# An antibody Fv against a Nitrospinaceae PEGA domain protein

A histidine flanked by a leucine and an aspartate marks a loop in the binding site of the target, a PEGA domain-containing protein from Nitrospinaceae. The binder is an antibody Fv of 239 residues. All structures and binding effects described here come from computation, not measurement.

Target sequence: MQYIQVKYPERRQVLMDDVEVGFTRDREGKECVLEIPEGSHTIRLGGLHDFLPLAQDVDLSQTSRDNPQRLEFIPATDRIPAP

Starting Fv: VH: QVQLPESGPRLVKPSETLSLTCSVSGESITSNPGYWTWIRQHPGKGLEWIGNIYLREITDYSPSLKTRLTISIDTSKNQFYLRLNSATAADTAVYYCARLGVIRIDGEYYAEGMDVWGQGTTVTVSS VL: DIVMTQSPLSLPVTPGEPASISCRSSQSVYYDDGISLLDWYLQKPGQSPQLLIYLASRRASGVPDRFSGSGSGTYFTLKISRVEAEDVGVYYCMQSLLPPITFGQGTKVEIK

Folding the sequences together gives this model.
């Protein structure tokens, strides 16, 4: 098993090769470390398509839970706080 | 009441650019947390998503159209636009603009569907 | 691409009776907390589509309570408890979990 950590300021679903593998953050707001198979994968976020890049390719080997490969997505828009 | 009338030339020659405007009325395009969407419907067929545009001109395009497609927004005119280069007869369709709504549940944002649609405009691509 | 498959494609109905349309996705459109990113739309003859159901089961504003949605993950159902004449048209399901956003092929509901 290999490990990634997807950095994003909100809790978002994380998809590996179009299959859910977890979330960017737990419900307490802590960043998650996700387990995925070794090798080449495409990582993207679920839900509203308001982030960049829309996907990232990774080729995973030699990661650990303490040293995951880190990926970053950035919000595409500033949202007005809900009333 | 939010309305999304589409406008633009109804007849386009092959190889030319198909250009449409969606005019947003009843709300400011910048004050709504929703997203702006183009959809088309070929004669006798179902609905096909073209793409979305977000504030700050971030776009998401259908892969089949991506190389020919530009969606843009002009916040000062309260409009967003569709440009489809190198038009062919296969681009003949009714084109809709729509608002992709959002809902906040427990502090997270979810799609609320396409809750406002334009009336649609038919574009024919023929020589 | 997530393929959305509707059944039936044609649904003749008698007014006053129930109707049911199913939608199956080629992969899960489940997001979290029981939420699936699945909508239902109705396109009445000569009109633009209109939103009926979002998040699999929530009625859009102004939609009569005879319409209900259910399901999760890969299988969803739209039900009309008592069909009325104004309910004729083509019904579409749509997923918004993963681009490209995709629609079912449509179910034509008509009075027999």
């Amino acid at each position: 098993m290999q490990y990634i950590q997807v950095k994003y300021p909100e809790r978002r679903q994380v998809l590996m090769d179009d299959v859910e593998v977890g979330f960017t953050r737990d419900r307490e707001g802590k960043e998650c470390v996700l387990e995925i198979p070794e090798g080449s994968h495409t990582i993207r976020l679920g839900g509203l398509h308001d982030f960049l890049p829309l996907a990232q390719d990774v080729d995973l080997s030699q990661t650990s839970r303490d040293n995951p490969q880190r990926l970053e997505f950035i919000p595409a828009t500033d949202r007005i706080p809900a009333p | 009441q939010v309305q999304l009338p589409e406008s633009g030339p109804r007849l386009v020659k092959p190889s030319e650019t198909l250009s449409l405007t969606c005019s947003v009325s009843g709300e400011s395009i910048t004050s709504n947390p929703g997203y702006w969407t183009w959809i088309r419907q070929h004669p006798g067929k179902g609905l096909e998503w073209i793409g979305n545009i977000y504030l700050r001109e971030i776009t998401d395009y259908s892969p089949s159209l991506k190389t020919r497609l530009t969606i843009s927004i002009d916040t000062s005119k309260n409009q967003f636009y569709l440009r489809l280069n190198s038009a062919t007869a296969a681009d003949t369709a009714v084109y809709y603009c729509a608002r992709l709504g959002v809902i906040r549940i427990d502090g997270e944002y979810y799609a609320e569907g396409m809750d406002v649609w334009g009336q649609g405009t038919t574009v024919t691509v023929s020589s | 691409d997530i393929v959305m498959t509707q059944s039936p494609l044609s649904l003749p109905v008698t007014p006053g009776e129930p109707a049911s349309i199913s939608c199956r996705s080629s992969q899960s459109v489940y997001y979290d907390d029981g939420i699936s990113l699945l909508d239902w739309y109705l396109q009445k003859p000569g009109q633009s589509p209109q939103l009926l159901i979002y998040l699999a089961s929530r009625r859009a504003s102004g939609v009569p309570d005879r319409f209900s949605g259910s399901g999760s993950g890969t299988y969803f159902t739209l039900k009309i408890s008592r069909v009325e004449a104004e309910d004729v048209g083509v019904y579409y399901c749509m997923q918004s979990l993963l681009p490209p956003i995709t629609f079912g092929q449509g179910t034509k509901v008509e009075i027999k």

Heavy- and light-chain residues carry the prefixes H: and L:, and unprefixed residues belong to the target. Numbering is sequential along each chain. Each mutant is built on and compared with the incumbent, the best design so far, which at first is the starting Fv.

## Around Gly47 and Leu48

The L:Leu37Tyr mutant's affinity is estimated to be lower than the incumbent's. The CDR-L1 leucine only grazes Gly47, and with tyrosine the complex has no dependable pose. A longer, rigid ring may not fit beside this loop.

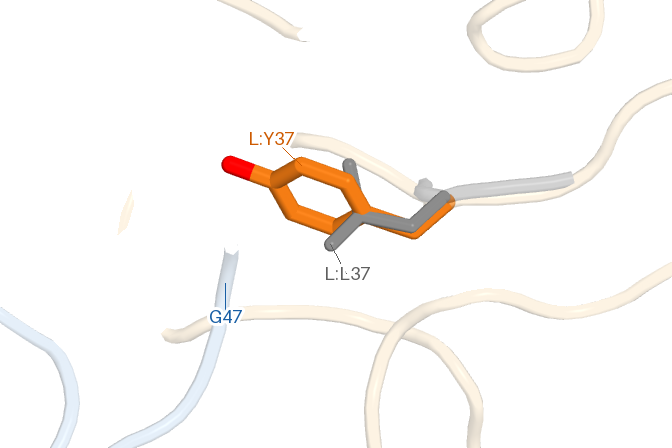
L:Leu37Tyr near Gly47, laid onto the incumbent's pose, with the old side chain gray, the new one orange and the target blue. In every panel, a dashed line is a polar contact in that particular model; some don't hold up in repeat predictions, and the text doesn't count them.

Per the model, H:Ser31Glu/H:Ala111Lys/L:Ser96Asn probably impairs recognition. H:Ser31 in CDR-H1 has no persistent contact, while H:Ala111 in CDR-H3 and L:Ser96 in CDR-L3 brush Leu48 and Gly47, respectively. The mutant cannot be placed reliably. Every substitution adds bulk, so crowding is plausible, but none can be singled out.

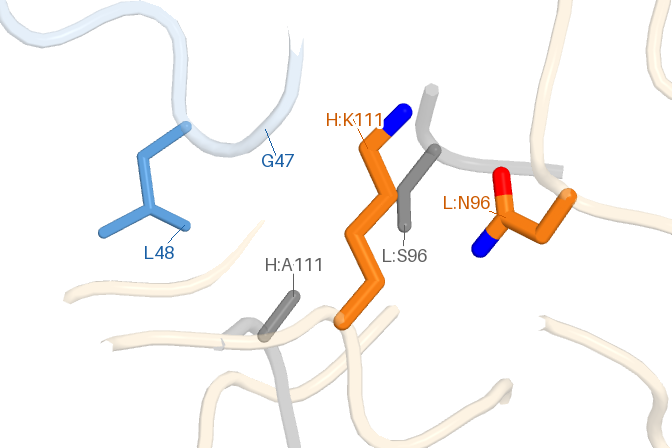
H:Ala111Lys and L:Ser96Asn with Gly47 and Leu48.

The prediction for H:Val102Phe is reduced binding. The CDR-H3 valine rests against Leu48, whereas phenylalanine leaves the binding geometry unresolved. Both are hydrophobic, which suggests that the ring's size or shape is the difficulty.

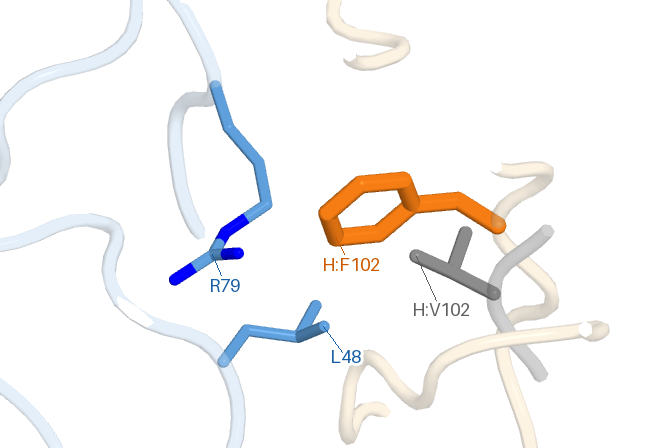
H:Val102Phe with Leu48 and Arg79.

## The light-chain loops and nearby heavy-chain positions

For L:Leu98Thr, the computed verdict is a loss. The CDR-L3 leucine lies against Asp18, and no convincing pose emerges with threonine. The shorter, more polar side chain may cover this surface less well.

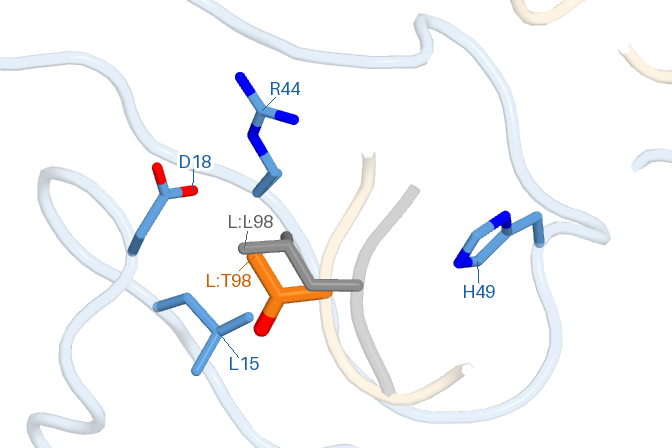
L:Leu98Thr with Leu15, Asp18, Arg44 and His49.

In this binder, L:Tyr31Leu is expected to hinder binding. The CDR-L1 tyrosine hydrogen-bonds to the backbone of Gln13 and packs against Gln13 and Phe23, both in strands. The mutant's placement is uncertain. Leucine keeps hydrophobic character but has neither a flat ring nor a hydroxyl, and either could matter.

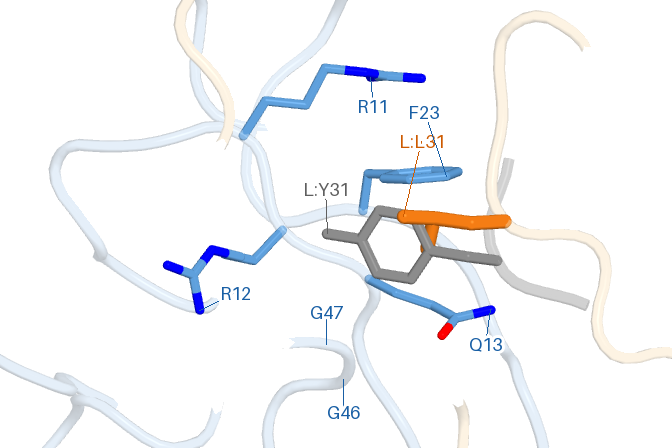
L:Tyr31Leu with Arg11, Arg12, Gln13, Phe23, Gly46 and Gly47.

With H:Arg56Tyr/H:Thr59Ile/L:Asp32Tyr, the modelled association seems to deteriorate. In CDR-H2, H:Arg56 forms a salt bridge with Asp78 and H:Thr59 skims Leu54. In CDR-L1, L:Asp32 pairs with Arg11 and Arg27 and leans on Phe23. The mutant has no trustworthy pose. Removing an acid from between arginines is a reasonable suspect, though it is not isolated here.

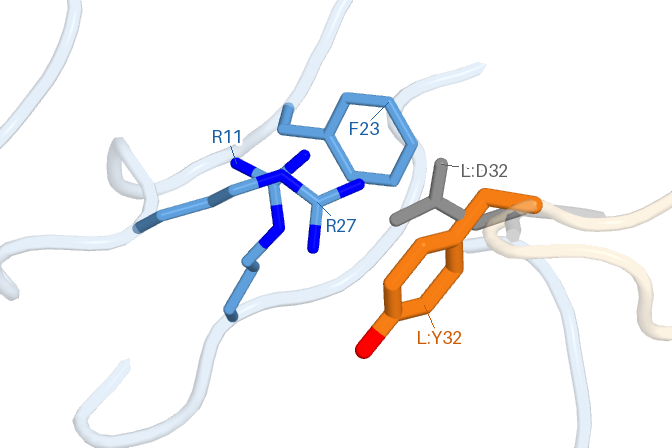
L:Asp32Tyr with Arg11, Phe23 and Arg27.

The L:Tyr31Asn mutant's estimated affinity falls below the incumbent's, and its pose is unsettled. Asparagine can hydrogen-bond, but it is probably too small to reproduce the tyrosine's fit against Gln13 and Phe23. Neither a polar nor an aliphatic replacement has matched the ring.

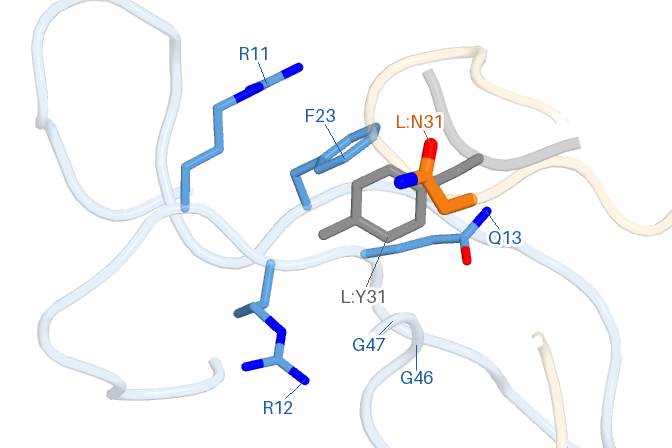
L:Tyr31Asn, laid onto the incumbent's pose, with Arg11, Arg12, Gln13, Phe23, Gly46 and Gly47.

According to the model, L:Asp32Trp probably weakens recognition. No reliable arrangement is found. Tryptophan might in principle stack on Phe23 or an arginine, but it cannot make the aspartate's salt bridges with Arg11 and Arg27. This single substitution supports a need for negative charge, although added bulk could also contribute.

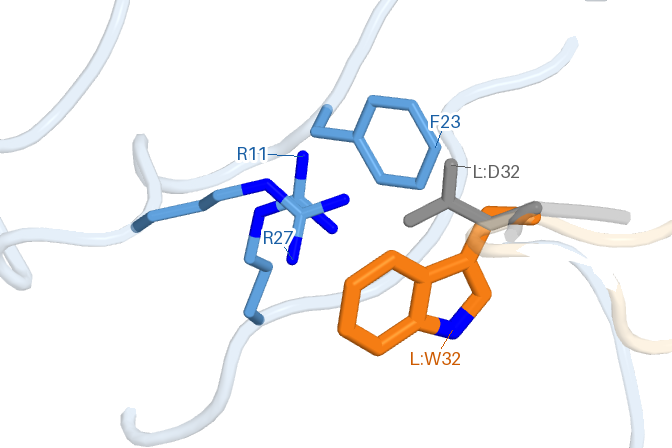
L:Asp32Trp with Arg11, Phe23 and Arg27.

H:Val102Tyr/H:Arg104Phe/L:Tyr31His is predicted to reduce binding. The original residues rest on Leu48, Ala82 and the Gln13–Phe23 patch, respectively, and the mutant cannot be positioned with confidence. The result agrees with the earlier losses at H:Val102 and L:Tyr31, but the cost cannot be divided among the substitutions.

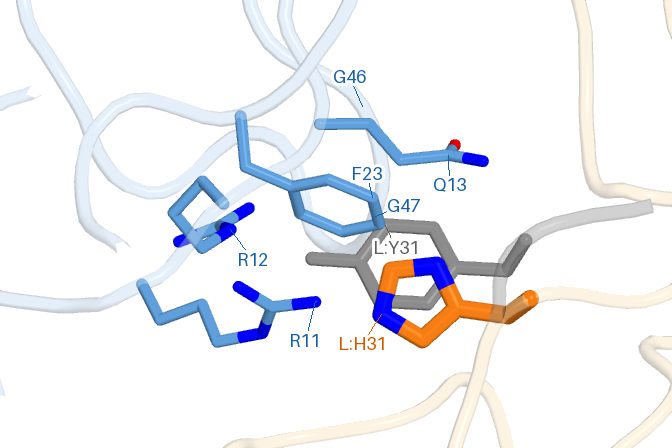
L:Tyr31His with Arg11, Arg12, Gln13, Phe23, Gly46 and Gly47.

## From Leu48 and Asp50 to the C-terminal stretch

For H:Arg56Phe/H:Val102Ile/H:Tyr109Lys, the computed verdict is a gain. In CDR-H3, H:Lys109 trades the tyrosine's packing on Arg79 for a salt bridge with Asp50, and H:Ile102 keeps the contact with Leu48. H:Phe56 gives up the Asp78 salt bridge and only brushes Pro81.

Elsewhere, H:Thr30 meets Pro83 and H:Leu55 gains Ala76 and Ile80, while H:Arg104 leaves Ala82 and L:Leu98 leaves Asp18. The new charge pair and wider hydrophobic contact could both help, but the credit belongs to the set. All three substitutions pass into the new incumbent.

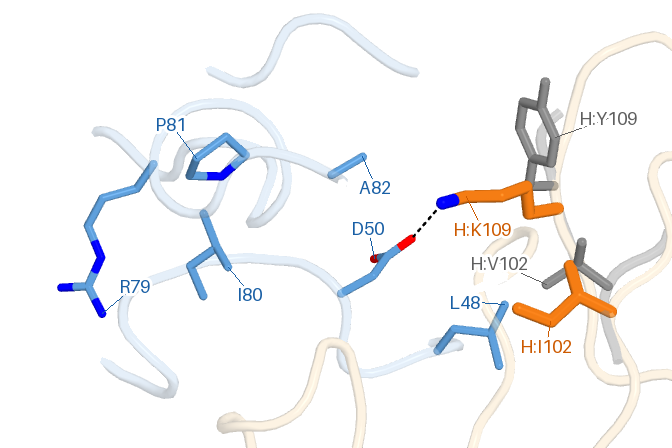
H:Tyr109Lys and H:Val102Ile with Leu48, Asp50, Arg79, Ile80, Pro81 and Ala82.

In this background, H:Tyr35Ser/H:Tyr110Val/L:Gln27Arg is expected to hinder binding. H:Tyr35 in CDR-H1 covers Leu48 and His49 and hydrogen-bonds to the His49 backbone, whereas serine makes no lasting contact. Position H:110 in CDR-H3 stays marginal to Leu48, and L:Arg27 in CDR-L1 turns a glancing contact with Asp18 into a hydrogen bond to its backbone.

H:Tyr54 gains His49 and H:Phe56 gains Thr77, but H:Thr30 loses Pro83 and H:Leu55 loses Ala76 and Thr77. The missing ring at H:35 is a plausible cause, though not an isolated one.

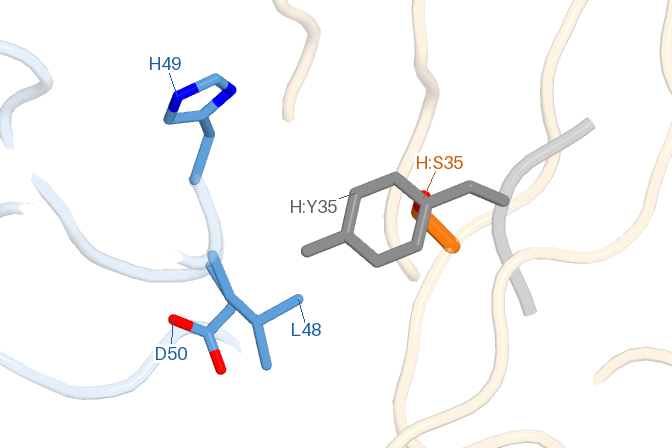
H:Tyr35Ser with Leu48, His49 and Asp50.

## CDR-L3

With L:Leu97Gln, the modelled association seems to improve. Leucine merely skirts Gln13 and Gly47, while glutamine hydrogen-bonds to Gln13, and neighbouring L:Leu98 returns to Asp18. An amide, able to donate and accept hydrogen bonds, likely suits this polar partner better than a hydrocarbon does. The mutant becomes the incumbent.

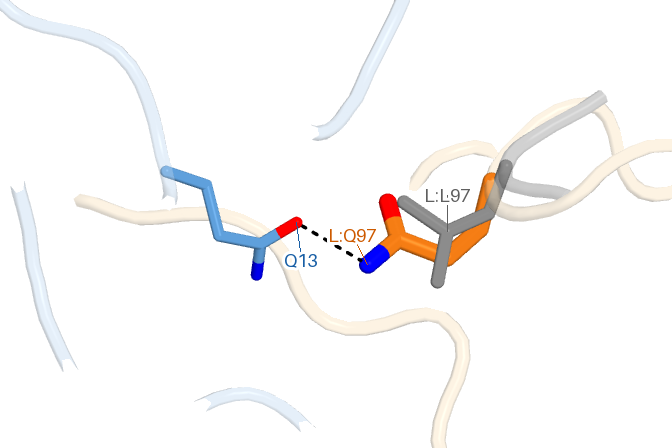
L:Leu97Gln with Gln13.

The L:Leu98Phe mutant's affinity is estimated to be below the incumbent's. The ring packs against Leu15 in place of Asp18, so a seemingly better hydrophobic match does not pay off. Since threonine also loses here, leucine's intermediate size and shape may be what fits.

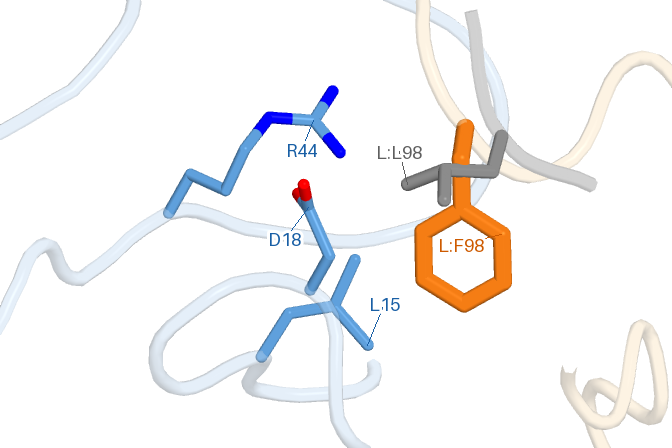
L:Leu98Phe with Leu15, Asp18 and Arg44.

## CDR-H1 and CDR-H2

Per the model, H:Asn32Arg probably leaves recognition intact. Neither side chain engages the target steadily from this CDR-H1 position, so the added charge has no evident partner. H:Tyr35 loses a hydrogen bond to the Asp50 backbone without apparent cost. The incumbent stays.

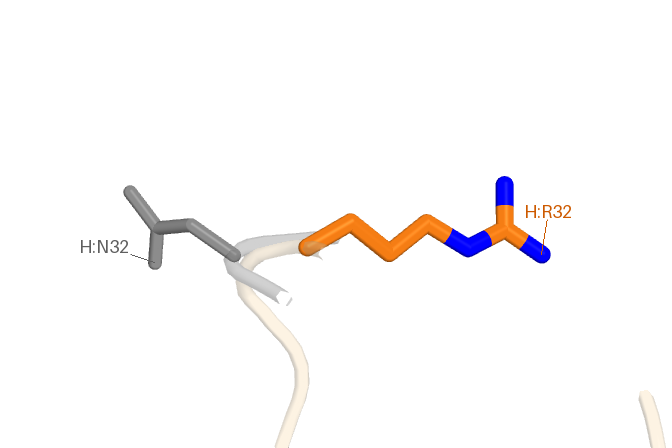
H:Asn32Arg, with no target residue near enough to draw.

The prediction for H:Tyr35Phe is essentially unchanged binding. Phenylalanine drops the hydrogen bonds to the His49 and Asp50 backbone but packs against Leu48, His49 and Asp50. L:Pro99 gains contact with His49 as H:Ile58 loses it. Together with the serine-containing mutant, this suggests that the ring matters more than the hydroxyl. The incumbent keeps tyrosine.

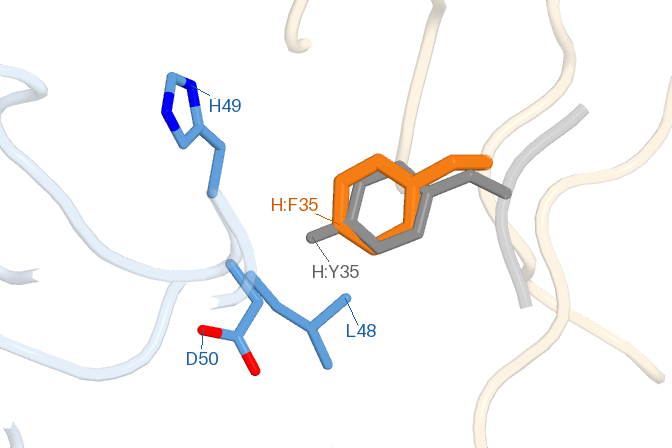
H:Tyr35Phe with Leu48, His49 and Asp50.

For H:Thr59Ile, the computed verdict is a gain. The CDR-H2 threonine lies at the fringe of His49 and isoleucine has no consistent target contact, so the contacts do not explain the result. The substitution is carried forward. It also appeared in the losing mutant containing L:Asp32Tyr, which shows how a combination can hide a useful change.

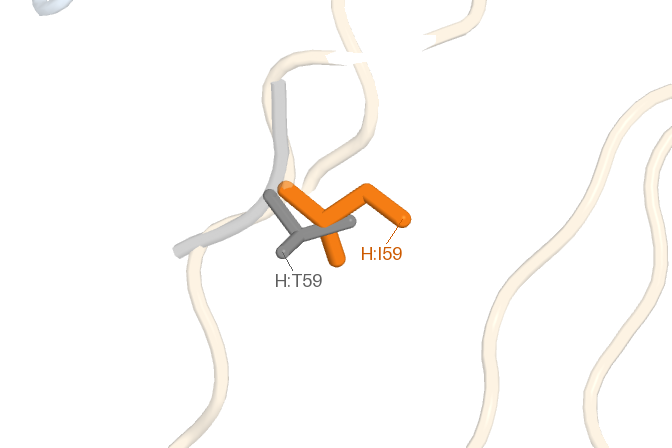
H:Thr59Ile, with no target residue within drawing range.

In this binder, H:Asp60His is expected to hinder binding severely. The CDR-H2 aspartate both touches and hydrogen-bonds to His49. Histidine packs against His49 and Leu54 but loses that bond, for which a carboxylate is a natural acceptor.

CDR-H3 is disturbed too. H:Arg104 loses its salt bridge with Glu10, and H:Glu108 loses its salt bridge and packing with Arg11. H:Lys109 gains Leu48 but comes close to the like-charged Arg12, as H:Glu108 does to Glu10. The aspartate may therefore help align the wider interface.

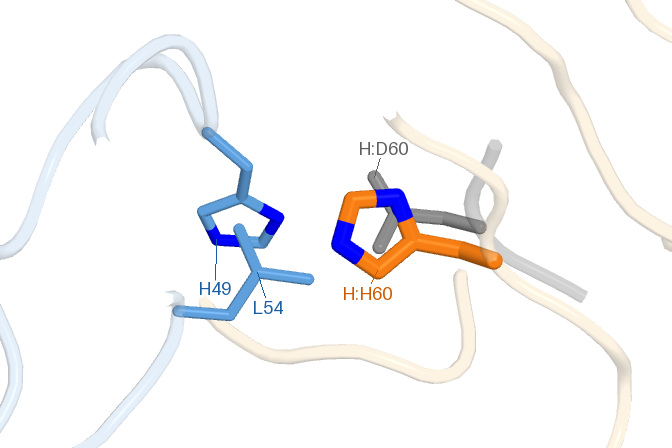
H:Asp60His with His49 and Leu54.

## What this target wants

The best design carries H:Arg56Phe/H:Thr59Ile/H:Val102Ile/H:Tyr109Lys/L:Leu97Gln. It is predicted to bind far better than the starting Fv, with moderate confidence in the modelled interface.

Final Fv: VH: QVQLPESGPRLVKPSETLSLTCSVSGESITSNPGYWTWIRQHPGKGLEWIGNIYLFEIIDYSPSLKTRLTISIDTSKNQFYLRLNSATAADTAVYYCARLGIIRIDGEKYAEGMDVWGQGTTVTVSS VL: DIVMTQSPLSLPVTPGEPASISCRSSQSVYYDDGISLLDWYLQKPGQSPQLLIYLASRRASGVPDRFSGSGSGTYFTLKISRVEAEDVGVYYCMQSQLPPITFGQGTKVEIK

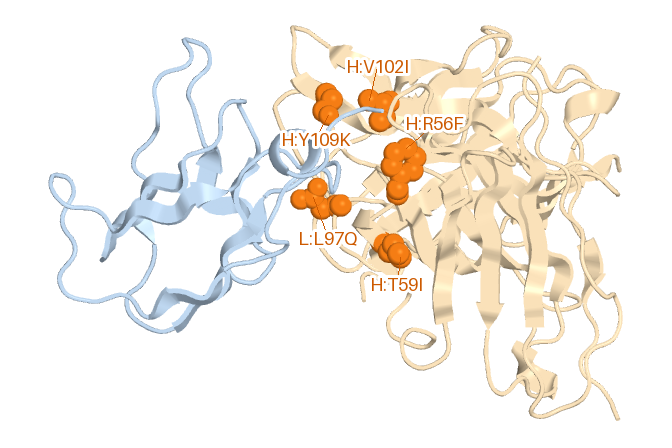
The final complex, with the target pale blue, the binder pale orange and the side chains that differ from the start as orange spheres.

At the Leu48–His49–Asp50 loop, the predictions favor aspartate at H:60 to hydrogen-bond with His49, an aromatic ring at H:35, and a branched aliphatic residue at H:102 against Leu48. Lysine at H:109 complements Asp50, and H:Phe56 joins H:Leu55 and H:Thr30 along the stretch from Ala76 to Pro83, although the lysine and phenylalanine are supported only as part of a combination. Isoleucine is favored at H:59 for reasons the contacts leave open.

On the light chain, the predictions favor tyrosine at L:31 over Gln13 and Phe23, aspartate at L:32 between Arg11 and Arg27, glutamine at L:97 to bond with Gln13, and leucine at L:98 beside Asp18. The modelled salt bridges of H:Arg104 with Glu10 and H:Glu108 with Arg11 also look worth preserving, though neither is tested alone.

The predictions argue most strongly against histidine at H:60. They also disfavor shrinking L:Tyr31 and placing aromatic rings at H:102, L:32, L:37 or L:98, where smaller side chains fare better.